# Side chains at an antibody interface with a P-II protein

The target, a P-II family nitrogen regulatory protein from Polynucleobacter: MEVKAVVRPNKLAALRTALLEVPGFPGMTVTKVEGCSAANRTEKVNIKDELTDYSAKIKIEMICNDEAAQVLMDRIVAICQTGQIGDGIVWCTEVPKAFFIAKSSL

The starting antibody Fv: VH: QVQLVQSGAEVKKPGSSVKVSCKASGGSVSYSTIHWVRQAPGQGLEWIGSILFKSGSTNYNQKFKGRATITADKSTSTAYMELSSLRSEDTAVYYCARYILGTLPGTLYWGQGTLVTVSS VL: QIQLTQSPSSLSASVGDRVTITCSASSSIYVLYWYQQKPGKAPKAWIYYASNLYSGVPSRFSGSGSGTDYTLTISSLQPEDFATYYCQQTYVHPWTFGGGTKVEIK

Backbone model:
């Protein structure tokens, strides 16, 4: 399983702490990105939300087993969720085969 | 449409074993874990362990390790929990609950429960 | 393992009362669930990530907390709210539940 998320940069420190504690945590790749979120007109509308084009975000990526992936995703949402536009997104995809380079032969 | 159907109530003597079944329906079970939780009469909930259908990987509460055996059969979408060396304090309703990996929030979908009564 | 201590173990209140139930964890957790259980029935998922209501849960219910201290609040108790409420953590194995809080209507 590959787990990916795009979140606010100020959440990275808390994520590092919480995700390191997950059994089977594989390490993570962090990339600086820019993101744009769709506005939610039924929840909150203000002038800054309507004028937001792109803002700085971080993308994290992890390859792990299926149970670890679920734990990672639940923690990412629990830590990064504020209820506001721009909280980000988390997703996972199946990875049929993955190998640590240090142990390329199995 | 996530349904879990458990086997029927059982009455057992001390020292014997019980094997409770839990059949899942509604789609593929490969990314499902089945969790076993029991509740003694008038008491709270106690997690026994789990199994992932895809790999057969299990996790046990240490309290039950050595007495509980959790297995799964992908071809029938059925999980089993066997508890050996039964005592009267093992009298409880035994629930299975399905937990589908890759969904948010991770959510338990409970079976109807199986009453196991241990008496002489 | 992480122990969850619920308080009170039981309570009796009148229709319309504000009811507060607490769940205290032995160490910090990031993912906390609440369940409602009525006699003779399996538990029902009620609140996820400490504060989010599952679909169909009345808005008089709310959850809050972080770290080790969590609460479930019923703003105006109704007769159908008679049940036992459990908190649960999925942070580490073994998964653990609180001891439960039985809510009785006077």
């Amino acid at each position: 399983m590959e787990v990916k998320a795009v979140v606010r940069p100020n959440k990275l420190a808390a994520l590092r702490t919480a995700l390191l504690e997950v059994p089977g945590f594989p390490g993570m790749t962090v990339t600086k990105v820019e993101g744009c979120s769709a506005a939610n007109r039924t929840e909150k509308v203000n002038i800054k939300d309507e004028l937001t084009d792109y803002s700085a975000k971080i993308k994290i990526e992890m390859i792990c087993n299926d149970e670890a992936a679920q734990v990672l995703m639940d923690r990412i949402v629990a830590i990064c969720q504020t209820g506001q536009i721009g909280d980000g997104i988390v997703w996972c995809t199946e990875v049929p085969k993955a190998f640590f380079i240090a142990k390329s032969s199995l | 449409q996530v349904q879990l159907v458990q086997s029927g109530a059982e009455v057992k003597k001390p020292g014997s074993s019980v094997k409770v079944s839990c059949k899942a329906s509604g789609g593929s079970v490969s990314y499902s874990t089945i969790h076993w939780v029991r509740q003694a009469p008038g008491q709270g909930l106690e997690w026994i362990g789990s199994i992932l259908f895809k790999s057969g990987s299990t996790n046990y509460n240490q309290k039950f390790k050595g007495r509980a055996t959790i297995t799964a059969d992908k071809s029938t979408s059925t999980a089993y929990m066997e508890l050996s060396s039964l005592r009267s304090e093992d009298t409880a309703v035994y629930y299975c609950a399905r937990y589908i990996l890759g969904t948010l929030p991770g959510t338990l979908y409970w079976g109807q429960g199986t009453l196991v009564t241990v008496s002489s | 393992q992480i122990q969850l201590t619920q308080s009170p173990s039981s309570l009796s209140a009148s229709v319309g009362d504000r009811v507060t139930i607490t769940c205290s964890a032995s160490s910090s957790i990031y993912v906390l669930y609440w369940y409602q259980q009525k006699p003779g029935k399996a538990p029902k998922a009620w609140i996820y990530y400490a504060s989010n209501l599952y679909s169909g849960v009345p808005s008089r219910f709310s959850g809050s907390g972080s770290g080790t201290d969590y609460t479930l609040t019923i703003s105006s108790l109704q007769p159908e709210d008679f049940a036992t409420y459990y908190c649960q953590q999925t942070y580490v194995h073994p998964w653990t539940f609180g001891g439960g809080t039985k809510v009785e209507i006077k």

The site centered on the target's helical stretch from D66 to I79, flanked by A18 and E21 on another helix and by loop residues Q81 and E94. The heavy chain covered acidic target residues D66 and E67 along with Q70, the light chain covered target R75, and both reached target D74. Numbering is sequential along each chain and follows no antibody scheme.

All structures and effects described here were computed predictions, plausible but untested by experiment. Each mutant was built on the running best, initially the starting Fv, and compared with it.

## Light-chain tyrosines

Light Y91P removed a CDR-L3 tyrosine that lay against target E21 and R75 and hydrogen-bonded to both, with its backbone also bonding to R75. The replacement was predicted to be strongly deleterious. No reliable bound structure emerged, perhaps because proline constrained the backbone that engaged R75.

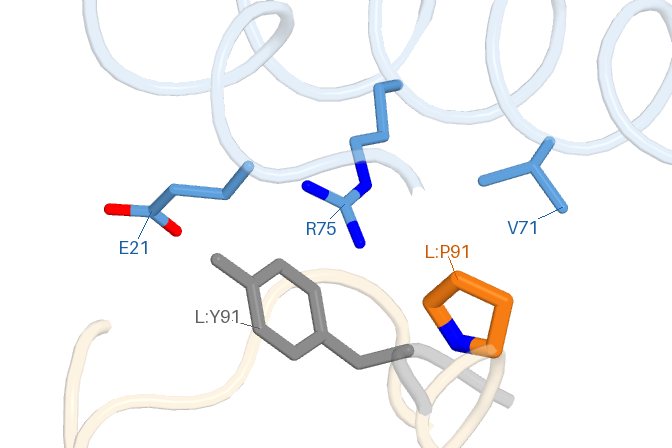
Light Y91P overlaid on the earlier pose near target E21, V71 and R75, with the old side chain gray, the new one orange and target residues blue. Here and below, any dashes link polar atoms that lie close in one sampled model; only those that persist from model to model count as bonds in the text.

In CDR-L1, light Y30P replaced a ring that rested on target A18 and I79. This too was predicted to be strongly deleterious, and the Fv could not be placed with confidence. Uncovering that nonpolar patch or distorting the loop could have been responsible.

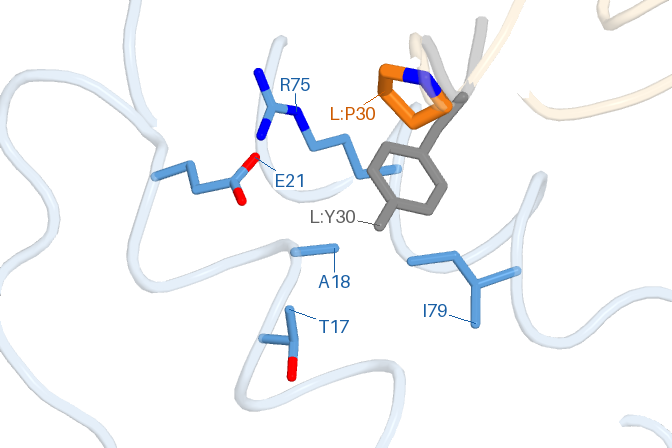
Light Y30P overlaid on the earlier pose, with target T17, A18, E21, R75 and I79.

## Heavy-chain loops over the acidic patch

Heavy Y31R/L108F altered two loops. Y31 in CDR-H1 had touched target M1, D66 and E94, hydrogen-bonding to E94, whereas L108 in CDR-H3 had no persistent target contact. Together the replacements were predicted to be highly deleterious. The binding geometry became uncertain, and this mutant alone could not separate their effects.

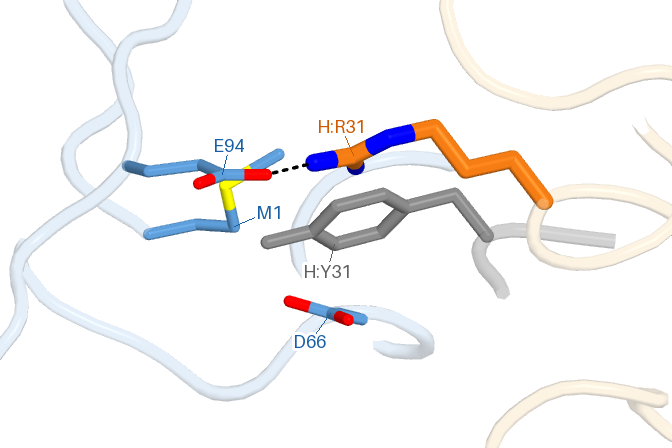
Heavy Y31R beside target M1, D66 and E94.

Heavy L101F enlarged a CDR-H3 leucine nestled against target D66, E67 and Q70. A strongly deleterious effect was predicted, with no dependable pose. The flat, rigid ring may have fitted poorly where a branched side chain had followed the helix surface.

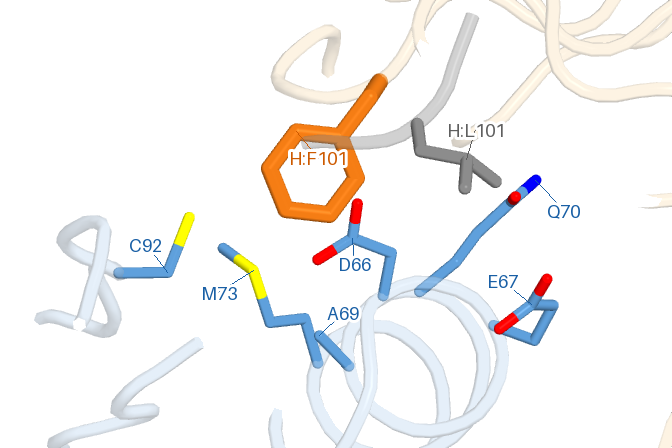
Heavy L101F among target D66, E67, A69, Q70, M73 and C92.

Heavy L52I exchanged a CDR-H2 leucine, which leaned on target E67, for its isomer. It was predicted to be severely deleterious and left the complex poorly defined. Isoleucine branches closer to the backbone, but the contacts did not explain so large an effect.

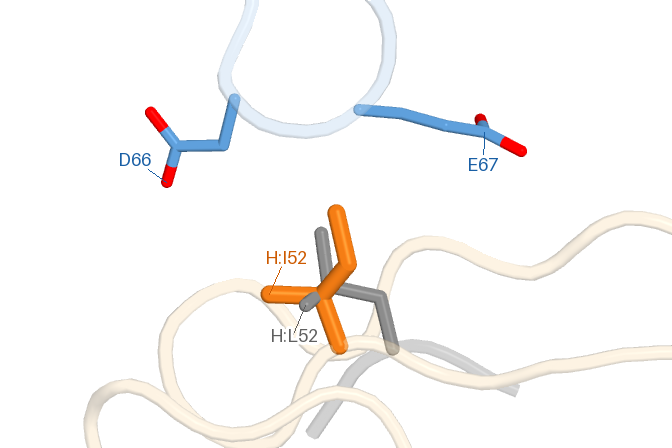
Heavy L52I next to target D66 and E67.

## Polar residues around the rim

Light N52E put a carboxylate in place of the CDR-L2 amide that hydrogen-bonded to target Q81. The mutant was predicted to be strongly deleterious, and its placement was unreliable. Glutamate is longer and its charged side chain cannot donate a hydrogen bond, so it may have been a poor partner here.

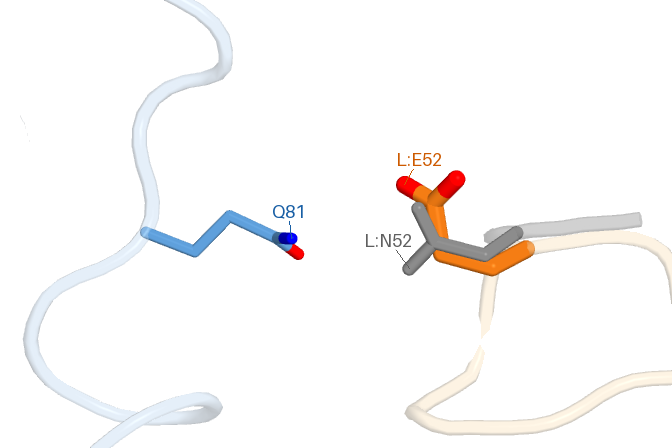
Light N52E with target Q81.

Heavy K54G removed the CDR-H2 lysine that formed a salt bridge with target D66. The prediction was strongly deleterious, with no trustworthy bound arrangement. Losing a positive charge beside an acidic surface was a likely cause, and glycine may also have loosened the loop.

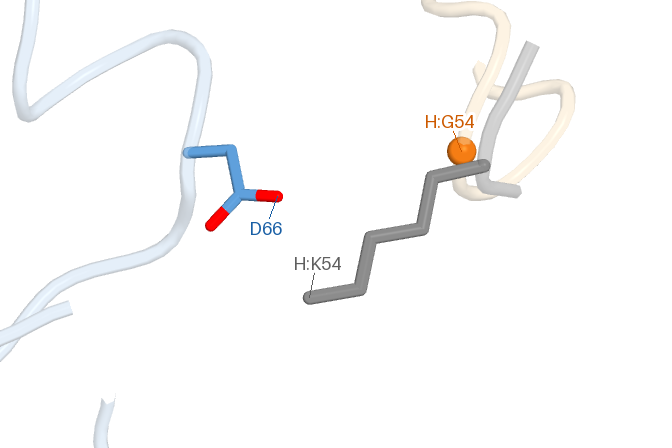
Heavy K54G with target D66.

Heavy T33Y introduced a large ring where a small CDR-H1 threonine touched target E67. It was predicted to be deleterious, though less so than the preceding mutants. Its contacts could not be assigned confidently, but crowding against the helix was plausible.

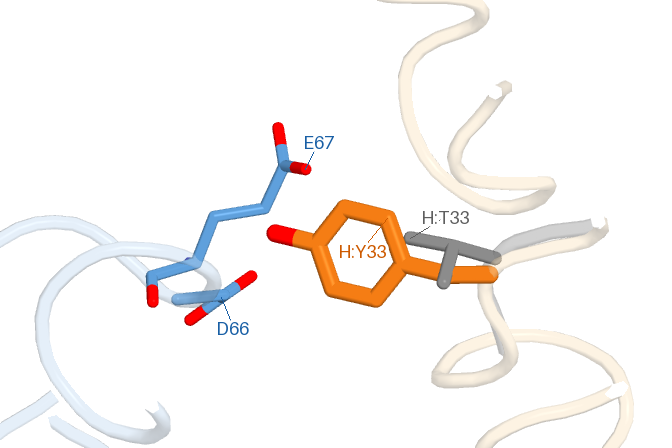
Heavy T33Y overlaid on the earlier pose, with target D66 and E67.

## CDR-H3 and CDR-L1 along the helices

The mutant heavy L104P/light Y30N changed both chains. Heavy L104 had lain against target M73 and D74, and light Y30 against target A18 and I79. The pair was predicted to be strongly deleterious and gave no secure pose. Both replacements reduced the nonpolar surface offered to the target, so either could have contributed.

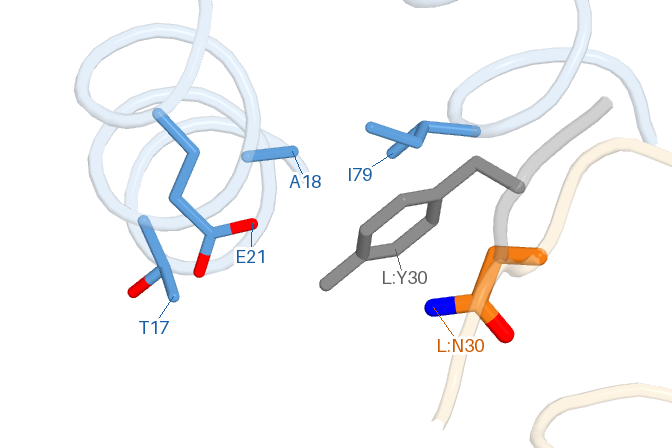
Light Y30N overlaid on the earlier pose, with target T17, A18, E21 and I79.

Heavy L101Y placed tyrosine at the leucine contacting target D66, E67 and Q70. Like phenylalanine, it was predicted to be highly deleterious, leaving the binding mode unresolved. The added hydroxyl brought no rescue, suggesting that ring size or shape was the difficulty.

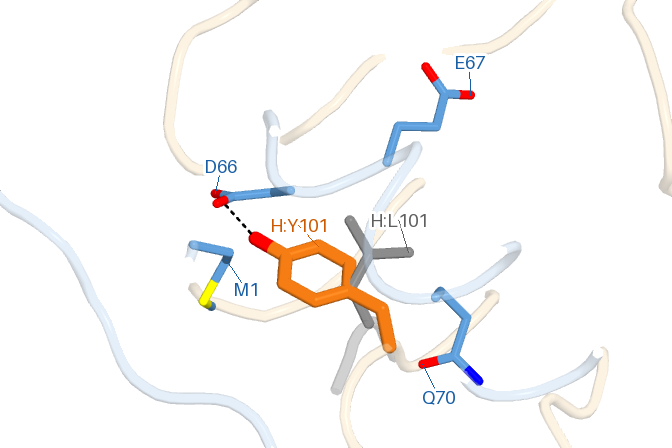
Heavy L101Y near target M1, D66, E67 and Q70.

Heavy G102T added a side chain to a glycine whose backbone hydrogen-bonded to target Q70. The predicted effect was strongly deleterious, and no convincing complex resulted. Glycine permits backbone angles that threonine resists, which may have mattered for presenting this loop to the helix.

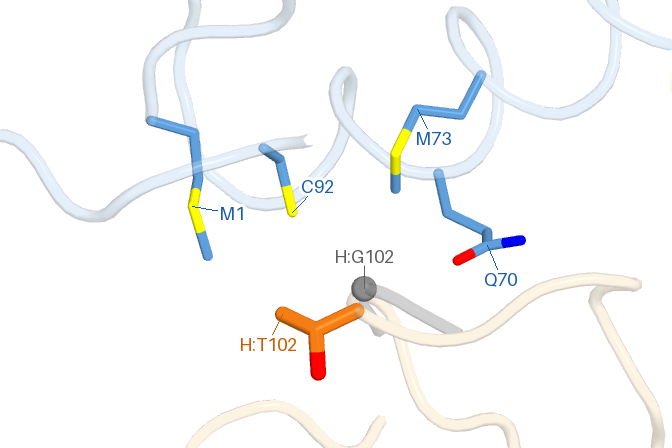
Heavy G102T with target M1, Q70, M73 and C92.

Heavy Y99N shortened a residue that rested on target Q70 and hydrogen-bonded to target D74. This replacement was predicted to be deleterious. The pose was uncertain, but a short polar amide may have filled the space beside CDR-H3 less well than a longer, more hydrophobic side chain. The starting Fv remained the running best.

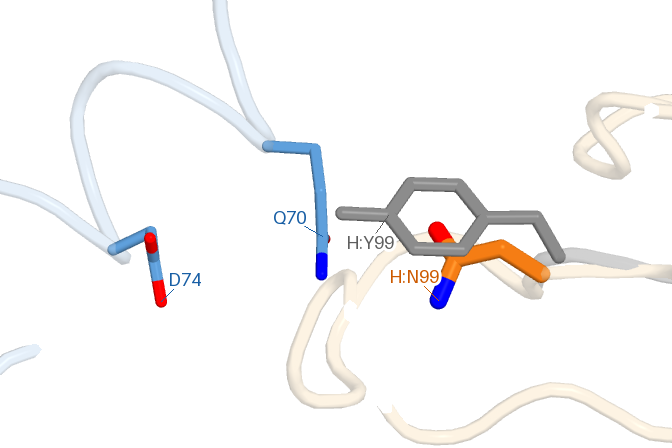
Heavy Y99N beside target Q70 and D74.

## The flanks at target E94 and R75

Heavy Y31R, now on its own, replaced the tyrosine that touched target M1 and D66 and hydrogen-bonded to target E94. It was predicted to be beneficial and became the running best. The arginine only grazed E94, so direct contacts did not explain the gain, although general attraction to this acidic region might have. By comparison, the earlier loss with heavy Y31R/L108F pointed to L108F, alone or in combination.

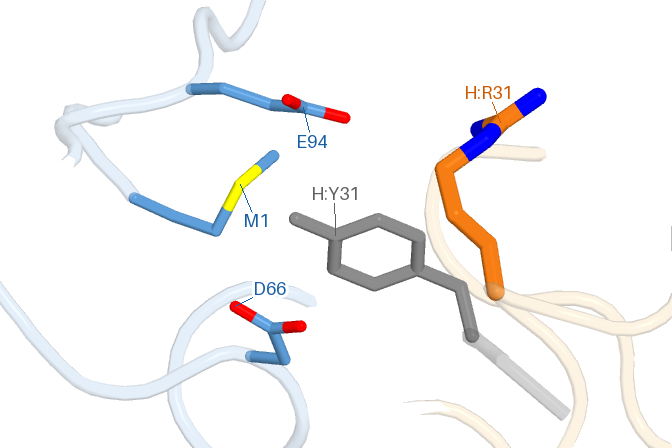
Heavy Y31R with target M1, D66 and E94.

Light Y91D replaced a tyrosine that, in the new running best, contacted target E21, V22 and R75 and hydrogen-bonded to the E21 backbone. A beneficial effect was predicted, and the replacement was carried forward with heavy Y31R. The aspartate lay against target R75, forming a salt bridge and a backbone hydrogen bond with it. Elsewhere, heavy R31 settled against target E94 and heavy L104 reached target V77. Charge pairing probably helped, and the dispensable ring suggested that proline's earlier problem had been backbone geometry.

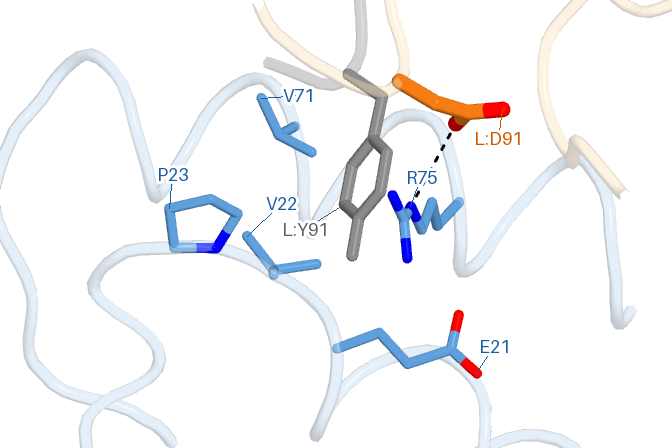
Light Y91D among target E21, V22, P23, V71 and R75.

Next door, light V92S changed a valine that only brushed target R75. It was predicted to be neutral and was not kept. Serine made no lasting target contact, and heavy R31 lost a contact with target M1. The valine had apparently contributed little.

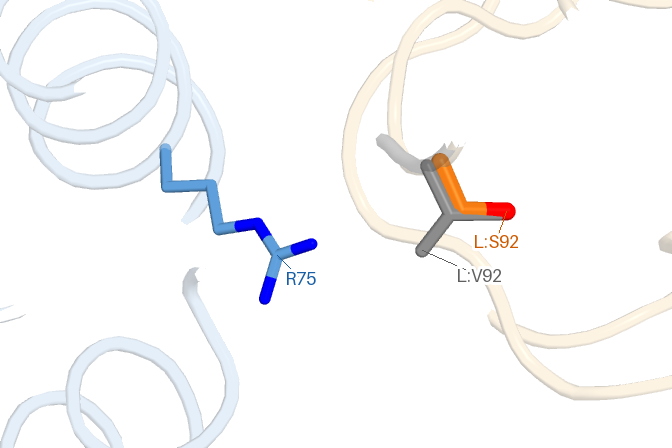
Light V92S near target R75.

## CDR-H3 around target Q70 and D74

Heavy G106S added a small polar side chain to a glycine whose backbone hydrogen-bonded to target D74. The prediction was neutral, so the running best stood. Serine kept that bond and added hydrogen bonds to target Q70 and D74. Heavy K54 also gained a salt bridge to target E94, light Y30 a hydrogen bond to target E21, and light Y49 a contact with target A78. However, heavy R31 lost touch with target M1, as did heavy T33 and L101 with target E67. These gains and losses may have cancelled.

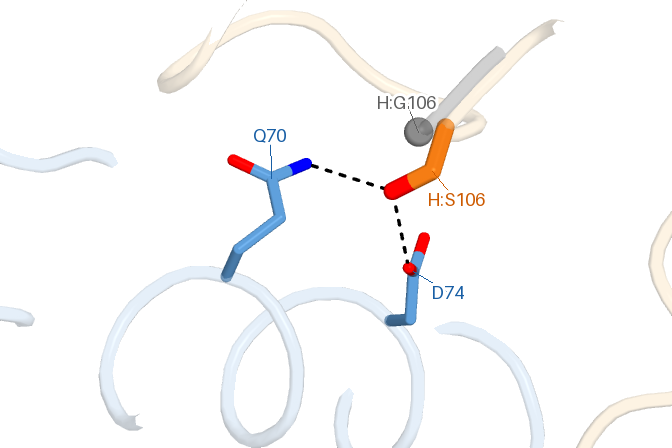
Heavy G106S beside target Q70 and D74.

Heavy L101Q substituted a flexible amide for the leucine lying across target D66, E67 and Q70. It was predicted to be strongly deleterious. Glutamine retained only the D66 contact, while heavy R31 lost its packing against target M1 and E94, and heavy T33 against target E67. Together with the aromatic mutants, this suggested that the position needed both leucine's shape and its nonpolar character.

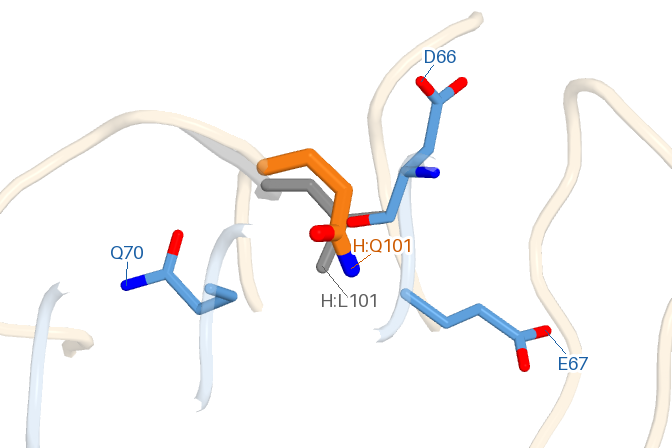
Heavy L101Q with target D66, E67 and Q70.

Heavy Y99M/G106S combined two CDR-H3 replacements. In the running best, Y99 rested on target Q70 and the G106 backbone bonded to target D74. The pair was predicted to be beneficial, and both were kept. Methionine only skimmed Q70, while serine again hydrogen-bonded to Q70 and D74 and preserved the backbone bond. Target E67 gained packing from heavy L52 and a hydrogen bond from heavy N59. Meanwhile, heavy L104 lost contact with target V77, and light D91 lost its salt bridge to target R75. Since G106S alone had been neutral, methionine probably mattered, either by itself or by letting the serine-bearing loop settle differently.

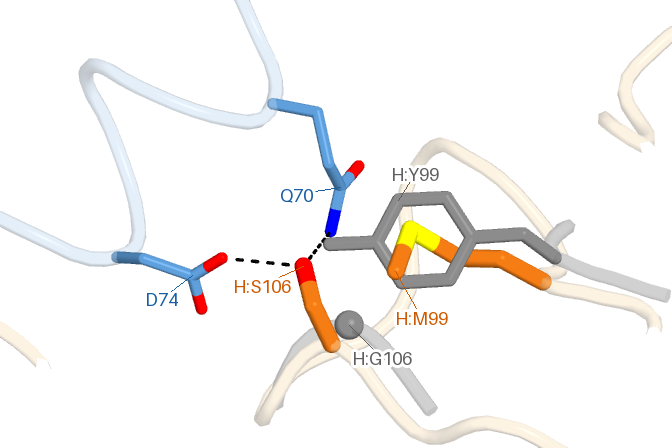
Heavy Y99M/G106S with target Q70 and D74.

## The whole interface

The best design overall carried heavy Y31R/Y99M/G106S and light Y91D, a combination predicted to be strongly beneficial relative to the start.

Its sequence: VH: QVQLVQSGAEVKKPGSSVKVSCKASGGSVSRSTIHWVRQAPGQGLEWIGSILFKSGSTNYNQKFKGRATITADKSTSTAYMELSSLRSEDTAVYYCARMILGTLPSTLYWGQGTLVTVSS VL: QIQLTQSPSSLSASVGDRVTITCSASSSIYVLYWYQQKPGKAPKAWIYYASNLYSGVPSRFSGSGSGTDYTLTISSLQPEDFATYYCQQTDVHPWTFGGGTKVEIK

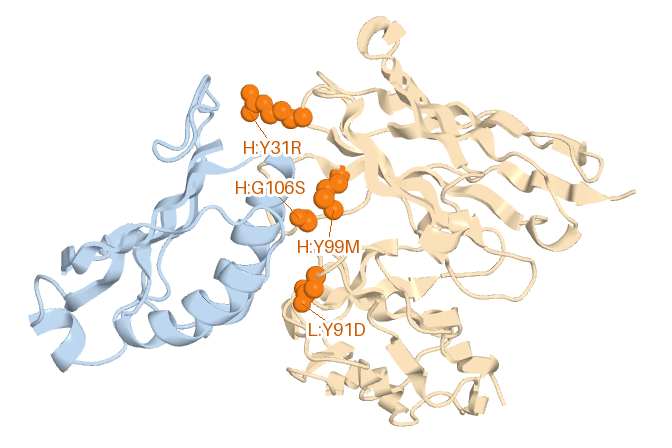
The whole final complex, with the target pale blue, the binder pale orange and side chains differing from the start as orange spheres.

The predictions favored a CDR-H3 fitted closely to the target helix. Leucine at heavy 101 covered target D66, E67 and Q70, leucine at heavy 104 covered target M73 and D74, and the backbones of heavy G102 and T103 bonded to Q70. Serine at heavy 106 added polar contacts but was favored only alongside methionine at heavy 99.

Around this center, the predictions favored complementary charge and hydrogen bonding. Heavy R31 and K54 formed salt bridges with target E94 and D66, respectively, and acidic light D91 lay against target R75, though without a salt bridge in the final model. Amides at heavy 59 and light 52 bonded to target E67 and Q81. Light Y30 covered target A18 and I79, while light V31 and Y49 closed around target D74.

The predictions disfavored proline in the contacting light loops, aromatic rings or glutamine at heavy 101, added bulk at heavy 33 or 102, asparagine at heavy 99, glutamate at light 52 and loss of the lysine at heavy 54. Even conservative or noncontacting replacements warranted caution, as heavy L52I and the pair containing heavy L108F illustrated.